# Fitting an antibody to a nuclear transport factor 2 family protein

The binder, an antibody Fv, covers a surface of helix, loop and strand where aromatic side chains lie among acidic and basic ones. This surface belongs to the target, a nuclear transport factor 2 family protein from Bacteroidota.

Target sequence: MENFGTSAALITAVLMNYFSGIYNGDVPLLKSVFHSQAIVGFDINGETHFKTVNQYLEGVKNRKSPHELGEEFKMKILSLEIINNTAVAKVQVPIFDYDYYDLLSLIFVDGKWVISNKLATKVN

Starting design: VH: QVQLQESGPGLVKPSQTLSLTCSFSGFPDRAGGEAVGWIRQPSGKGLEWLAHIYRKGRKFYNPSLKSRLTISKDTSKNQVSLKITSVTAADTAVYFCAHLDILKYNFDYWGQGTLVTVSS VL: DIQMTQSTSSLSASVGDRVTITCRASQSISKWLNWYQQKPGKAVKLLIYYADKLQSGVPSRFSGSGSGTDYTLTISSLQQEDFATYFCQQAKSLPPTFGQGTKLEIK

Predicted complex (target, then binder):
């Protein structure tokens, strides 16, 4: 088992790049933090929507970024749990005049941590 | 179904304050946020954006008119209001309220408009 | 402010024609351009957003293209209900600004 402090620092760096990618609409940066086979799920009022990473990134490309809208950066990590080469993170992503909560799973593969699944829900 | 309806005074005298109200319902529940904005059109002329207000109250104004504009909302009534002070004949126009999709940044639903004439 | 120019104020065409309406921005707007249709006595209707994306419920005979400063709206086979005024609008930066409109009239 990697030291928790070492793995937590590496995962935190990945999550900061995830936040920066969303905030700036930076598709290359976002692509770099996801596993290529990752699934992105959304809960919109009890309706489930699933996208591949490429479908999610296409949506990011075709929308205004929070930075372009003049939003303040308020994204933060709420919790992180690490078991061996797997992790789960709960993060808050306040964007587009809503408070999003993202549940992220991460895996250590090929020498780095990547996001393997994202579930997001929209909260007031 | 999305509905927006403008309500205004019809006739306003020069130098007075023009007050407009937009009543709305049925906004789509989307991943992105939403806003209500005001756009006007003088007779035979183009469209001019005036202001919009986000669901949580952040306000945006046309810089050329900012000193004369006040946008506000009443969340309990699903209403957005616009005030324009010190009106002149140049403020004679059809006034529209419209829904702004913040994510795609377009005005995807509009009211039918209300004519305001500034005349002595 | 980004100025939007529709150089043609009025255009005559017949039912069945292919019609192209142009719009130019005073600086690059990176495809942040929307097209609207206005008919007298009716609510304004969004047709195209992000230069080339068709709004839900809009007939497929409408299409958009362009990049940088130059954008076009195309109606592939004009219908009777398409006689209206068409406006472009840039969504790149505040304030959002509109072209002066192109009125499409029956020949």
């Amino acid at each position: 088992m990697e030291n928790f402090g070492t793995s937590a620092a590496l995962i935190t760096a990945v999550l900061m790049n995830y936040f920066s990618g969303i905030y700036n609409g930076d598709v290359p940066l976002l692509k770099s933090v996801f596993h290529s086979q990752a699934i992105v799920g959304f809960d919109i009022n009890g309706e489930t929507h699933f996208k591949t990473v490429n479908q999610y990134l296409e949506g990011v490309k075709n929308r205004k970024s929070p930075h372009e809208l003049g939003e303040e950066f308020k994204m933060k990590i709420l919790s992180l749990e690490i078991i061996n080469n797997t992790a789960v993170a709960k993060v808050q992503v306040p964007i587009f005049d809503y408070d999003y909560y993202d549940l992220l799973s991460l895996i250590f593969v090929d020498g780095k941590w990547v996001i393997s699944n994202k579930l997001a829900t929209k909260v007031n | 179904q999305v509905q927006l309806q403008e309500s205004g005074p019809g006739l306003v005298k020069p130098s007075q304050t023009l007050s407009l109200t937009c009543s709305f319902s049925g906004f789509p529940d989307r991943a992105g946020g939403e806003a209500v904005g005001w756009i006007r059109q003088p007779s035979g002329k183009g469209l001019e954006w005036l202001a919009h207000i986000y669901r949580k109250g952040r306000k945006f104004y046309n810089p050329s008119l900012k000193s004369r504009l006040t946008i506000s909302k009443d969340t309990s009534k699903n209403q957005v209001s616009l005030k324009i002070t010190s009106v002149t004949a140049a403020d004679t126009a059809v006034y529209f309220c419209a829904h702004l999709d913040i994510l795609k940044y377009n005005f995807d639903y509009w009211g039918q408009g209300t004519l305001v004439t500034v005349s002595s | 402010d980004i100025q939007m120019t529709q150089s043609t104020s009025s255009l005559s065409a017949s039912v069945g024609d292919r019609v192209t309406i142009t719009c130019r921005a005073s600086q690059s707007i990176s495809k942040w351009l929307n097209w609207y249709q206005q008919k007298p006595g009716k609510a304004v209707k969004l047709l195209i957003y992000y230069a080339d994306k068709l709004q839900s419920g809009v007939p497929s005979r409408f299409s958009g293209s362009g990049s940088g400063t130059d954008y076009t709206l195309t109606i592939s086979s004009l219908q009777q209900e398409d006689f209206a005024t068409y406006f472009c609008q840039q969504a790149k930066s505040l304030p959002p600004t509109f072209g002066q409109g192109t009125k499409l009239e029956i020949k």

All structures and binding effects described here are computed, not measured in a laboratory. The prefixes H: and L: mark the binder's heavy and light chains, and target residues have no prefix. Numbering is sequential along each chain. Each variant is made from, and compared with, the best design so far.

## 1. Position L:96

Does P to I at position L:96 make this binder stickier to the target?

Prediction: Yes, stickier, and the mutation is carried forward. Neither side chain makes a steady target contact from this CDR-L3 position, so the contacts do not explain the gain. Replacing rigid proline may change how the loop settles.

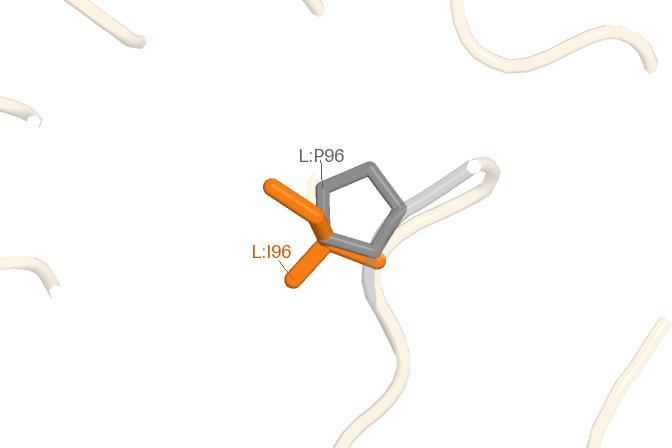
P to I at position L:96, with the old side chain gray and the new one orange; target residues, blue in close-ups, are too distant to appear. In every panel, a dashed line is a polar contact in that particular model; the text counts only contacts that most of the models share.

## 2. Position H:56

Should K to A at position H:56 be avoided?

Prediction: Yes, modelled binding drops sharply, so lysine stays. In CDR-H2, it rests against D97, forms a salt bridge with D99 and hydrogen-bonds to the N124 backbone. Alanine keeps only the hydrogen bond from its own backbone to D97. This acidic patch appears to suit a long, positive side chain.

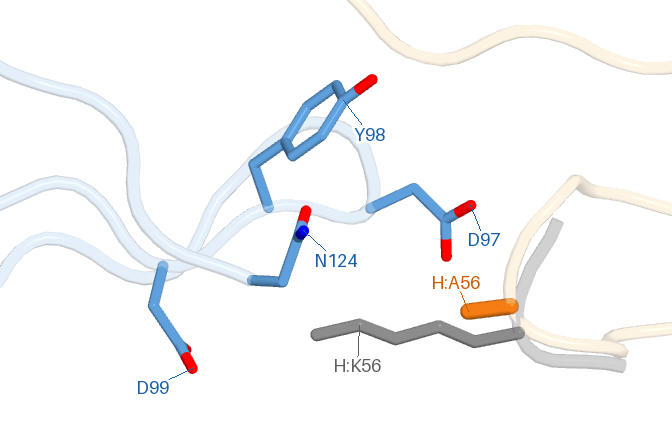
K to A at position H:56, beside target D97, Y98, D99 and N124.

## 3. Positions H:58 and L:93

Is the variant with R to Q at position H:58 and S to T at position L:93 going to bind the target worse?

Prediction: Yes, far worse, and it is discarded. H:R58 hydrogen-bonds to the backbone of L69 and G70, whereas the shorter glutamine lies against E71 and E72. L:T93 grazes E68, where serine had no steady contact. Farther away, H:D29 loses N45 and K122, suggesting a shifted pose that cannot be assigned to either mutation alone.

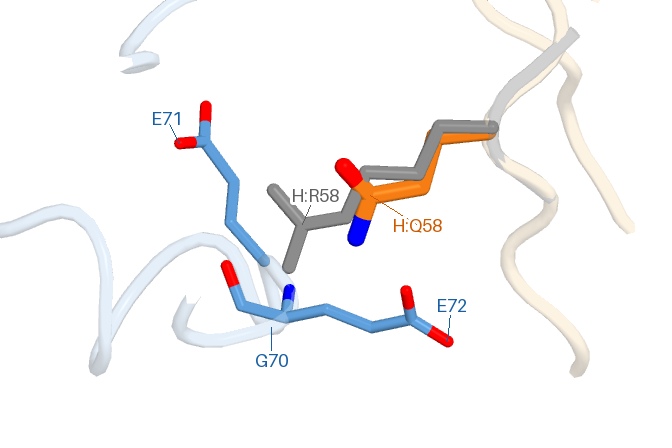
R to Q at position H:58, with the old binder overlaid on the new pose near target G70, E71 and E72.

## 4. Positions H:54 and H:103

Is Y to H at position H:54, with L to M at position H:103, an upgrade for binding?

Prediction: Yes, it's an upgrade, and both mutations are kept. In CDR-H3, methionine retains leucine's F96 contact and backbone bond with K64, and also reaches R63. In CDR-H2, histidine only brushes D97, which tyrosine lay against, and H:K56 loses its D99 salt bridge. Flexible methionine may outweigh these losses, but its effect is not isolated.

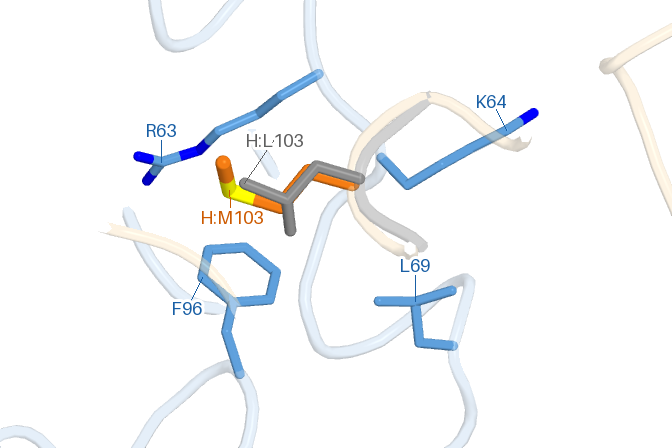
L to M at position H:103, among target R63, K64, L69 and F96.

## 5. Positions H:54 and H:103

Do H to W at position H:54 and M to Q at position H:103 make the binder stickier?

Prediction: Yes, stickier, and this becomes the best design so far. Tryptophan's broad double ring spans L69, E71 and D97, where histidine hardly touched. Glutamine preserves methionine's contacts, and H:K56 regains its salt bridge. The wider packing is a plausible cause, though both mutations may contribute.

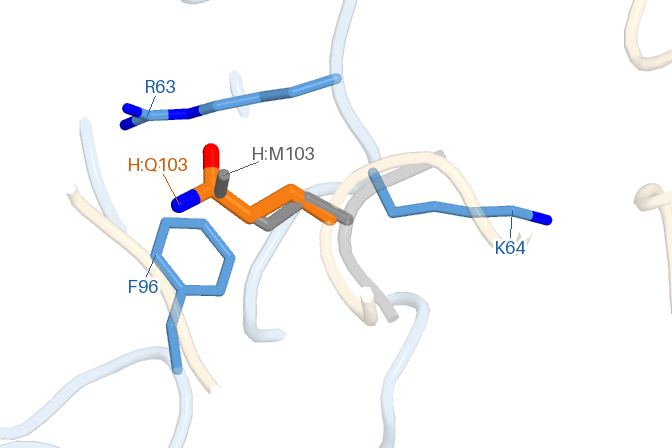
M to Q at position H:103, beside target R63, K64 and F96.

## 6. Positions H:103 and H:104

Should Q to L at position H:103, with K to Y at position H:104, be avoided?

Prediction: Not necessarily; the pair is neutral and is not adopted. Leucine gives up R63 but keeps F96 and the backbone bond with K64. At H:104, lysine skims N62 and tyrosine skims N62 and R63, so the ring seems to find little to grip.

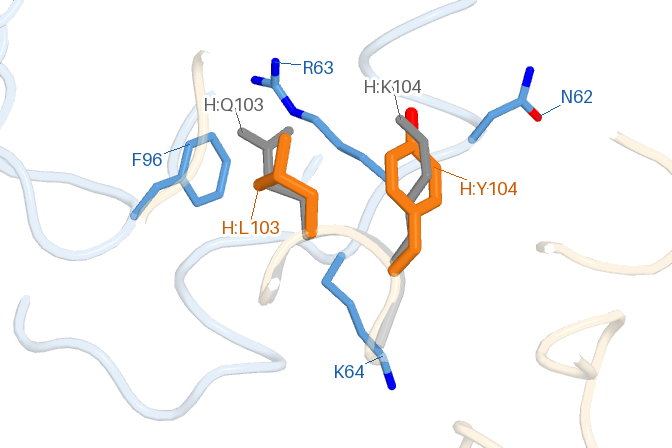
Q to L at position H:103 and K to Y at position H:104, near target N62, R63, K64 and F96.

## 7. Position H:34

Is the variant with E to Q at position H:34 going to bind worse?

Prediction: No, about equally, and glutamate stays. This CDR-H1 glutamate hydrogen-bonds to Y98, which glutamine only grazes, while H:R55 gains packing against D97. Either the bond and charge matter little, or the new contact compensates.

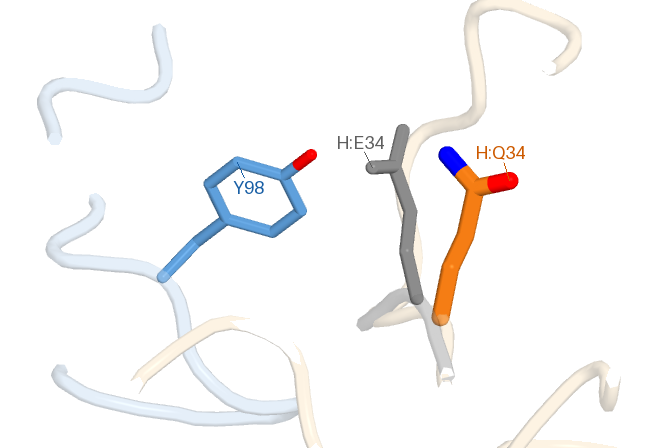
E to Q at position H:34, next to target Y98.

## 8. Position H:30

Is R to N at position H:30 an upgrade over the best design so far?

Prediction: No, it's a sideways move, and arginine remains. Both residues bond to K122 through their own backbone, which probably explains the tolerance. H:D29 loses its salt bridge to K122 and H:G33 its backbone bond with F96, without evident net cost.

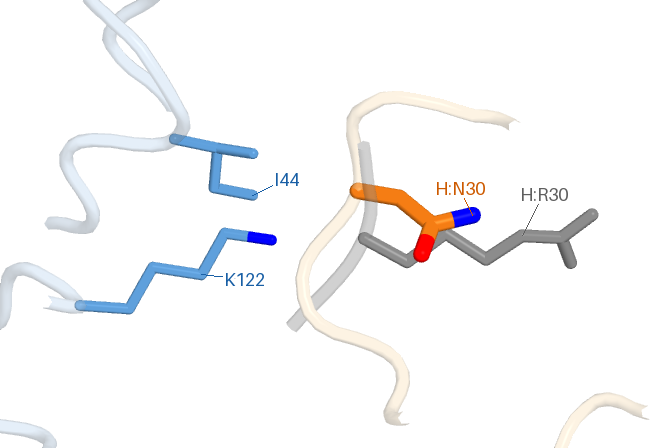
R to N at position H:30, near target I44 and K122.

## 9. Positions H:103 and L:92

Do Q to E at position H:103 and K to D at position L:92 make the binder stickier?

Prediction: No, less sticky, and neither is kept. Acids might seem suited to basic R63 and K64, yet neither forms a salt bridge. Both positions keep their backbone bonds to K64, and H:E103 still lies against R63 and F96, while H:K56 loses its N124 bond. The contacts explain little; partly burying unpaired charges may be the cost.

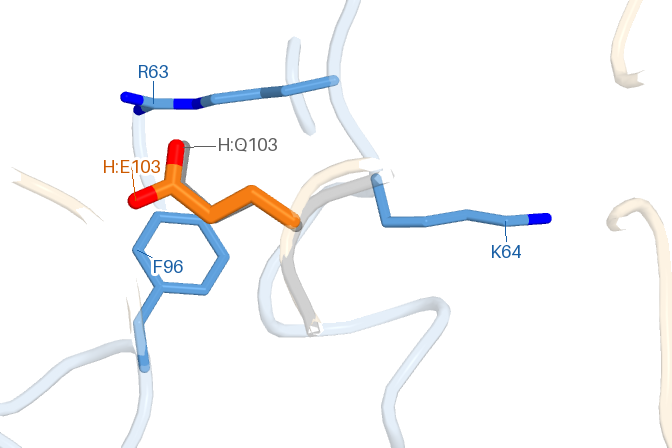
Q to E at position H:103, beside target R63, K64 and F96.

## 10. Positions H:31 and H:54

Should A to S at position H:31, with W to Y at position H:54, be avoided?

Prediction: Yes, computed binding falls steeply, and the pair is dropped. Serine's backbone bonds to Y100, which alanine merely brushed. Tyrosine keeps D97 but loses tryptophan's contacts with L69 and E71. That loss looks the likelier cause, though this pair cannot separate the two.

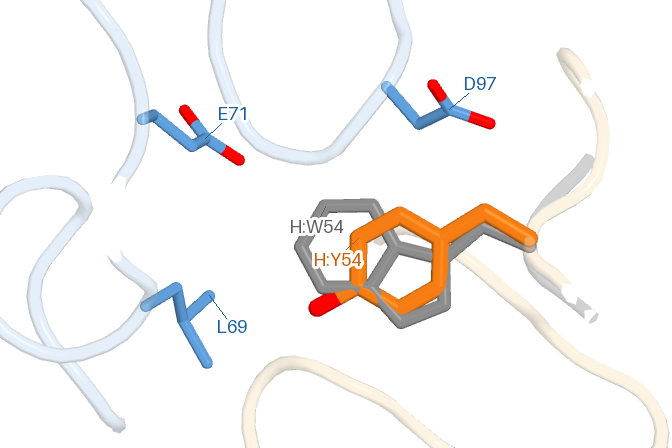
W to Y at position H:54, facing target L69, E71 and D97.

## 11. Positions H:54 and H:55

Is the variant with W to P at position H:54 and R to Y at position H:55 going to bind worse?

Prediction: Yes, far worse, so it is set aside. Proline reaches only D97 of tryptophan's three partners. H:Y55 still lies against Y98 but lacks arginine's side-chain bonds to the D97 and N124 backbones. Both losses may count, and proline may also strain CDR-H2.

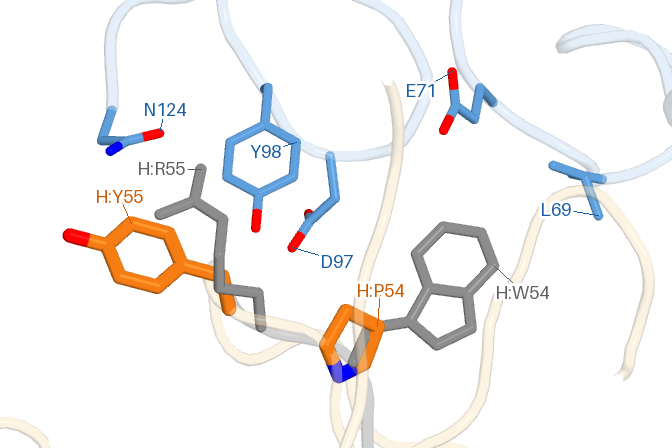
W to P at position H:54 and R to Y at position H:55, with target L69, E71, D97, Y98 and N124.

## 12. Positions H:54 and L:32

Is W to T at position H:54, with W to S at position L:32, an upgrade for binding?

Prediction: No, it's a downgrade, and both tryptophans stay. Threonine trades broad packing for a hydrogen bond to D97. In CDR-L1, serine scarcely reaches K64, where tryptophan covered R63 and K64. New contacts, including H:Y105 against K64, may soften the loss of the two rings.

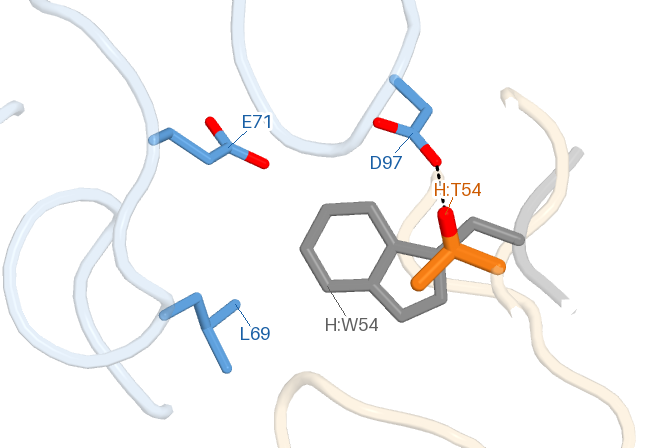
W to T at position H:54, near target L69, E71 and D97.

## 13. Position H:54

Does W to Y at position H:54, on its own, make the binder stickier?

Prediction: No, far less sticky, so tryptophan is retained. Tyrosine again holds D97 without L69 or E71, and H:E34 loses its Y98 bond. This mutation alone suffices for a large drop like that of variant 10. An aromatic ring is apparently not enough; tryptophan's breadth seems to matter.

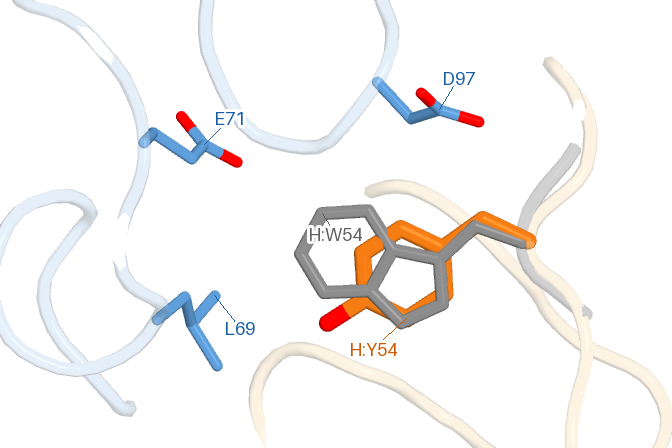
W to Y at position H:54, beside target L69, E71 and D97.

## 14. Positions H:30 and H:102

Should R to I at position H:30, with I to W at position H:102, be avoided?

Prediction: Yes, expected binding drops greatly, and neither is adopted. H:W102 adds L69 and D97 to isoleucine's F96 contact. However, H:I30 lacks arginine's backbone bond to K122, and H:E34, H:K56 and H:R58 lose hydrogen bonds. The bulky ring may crowd its neighbors, or branched isoleucine may disturb CDR-H1.

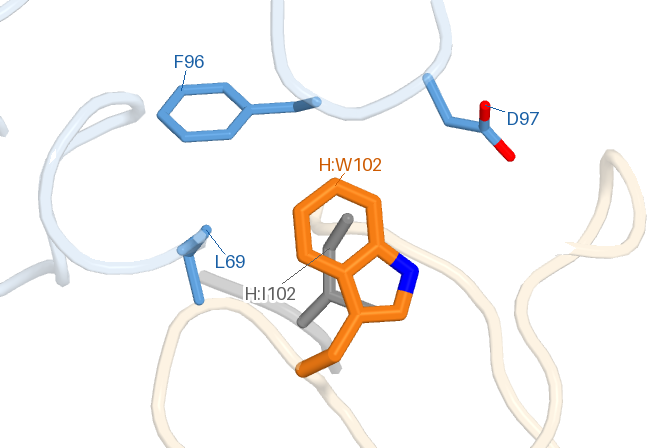
I to W at position H:102, against target L69, F96 and D97.

## What does this target want from a binder?

The overall best is variant 5, predicted to bind far better than the start. It carries P to I at position L:96, Y to W at position H:54 and L to Q at position H:103.

Final design: VH: QVQLQESGPGLVKPSQTLSLTCSFSGFPDRAGGEAVGWIRQPSGKGLEWLAHIWRKGRKFYNPSLKSRLTISKDTSKNQVSLKITSVTAADTAVYFCAHLDIQKYNFDYWGQGTLVTVSS VL: DIQMTQSTSSLSASVGDRVTITCRASQSISKWLNWYQQKPGKAVKLLIYYADKLQSGVPSRFSGSGSGTDYTLTISSLQQEDFATYFCQQAKSLPITFGQGTKLEIK

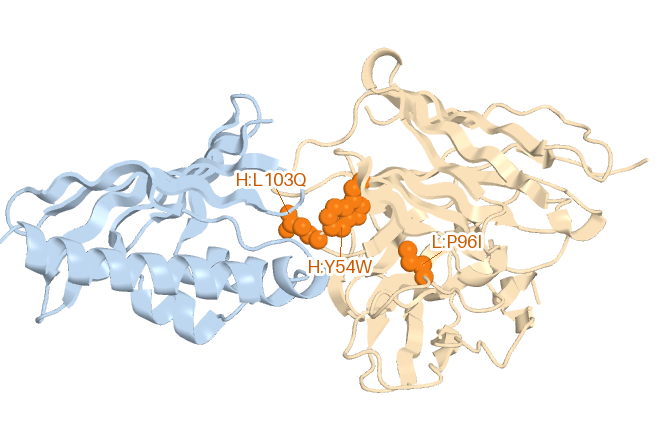
The final complex, with the target pale blue, the binder pale orange and side chains that differ from the start as orange spheres.

In CDR-H2, the predictions favor tryptophan at H:54, spanning L69, E71 and D97, and lysine at H:56 beside D97 and D99. They also favor isoleucine at L:96, apparently indirectly. Paired mutations suggest keeping H:R55 and H:R58 for bonds to the target backbone, compact H:I102 against F96, and L:W32 over R63 and K64. H:103 seems to suit an uncharged side chain against F96 while its backbone pairs with K64.

The predictions tolerate H:N30 and H:Q34. They disfavor shrinking H:W54 or H:K56 and, as combinations, acids at H:103 and L:92 or tryptophan at H:102 with isoleucine at H:30.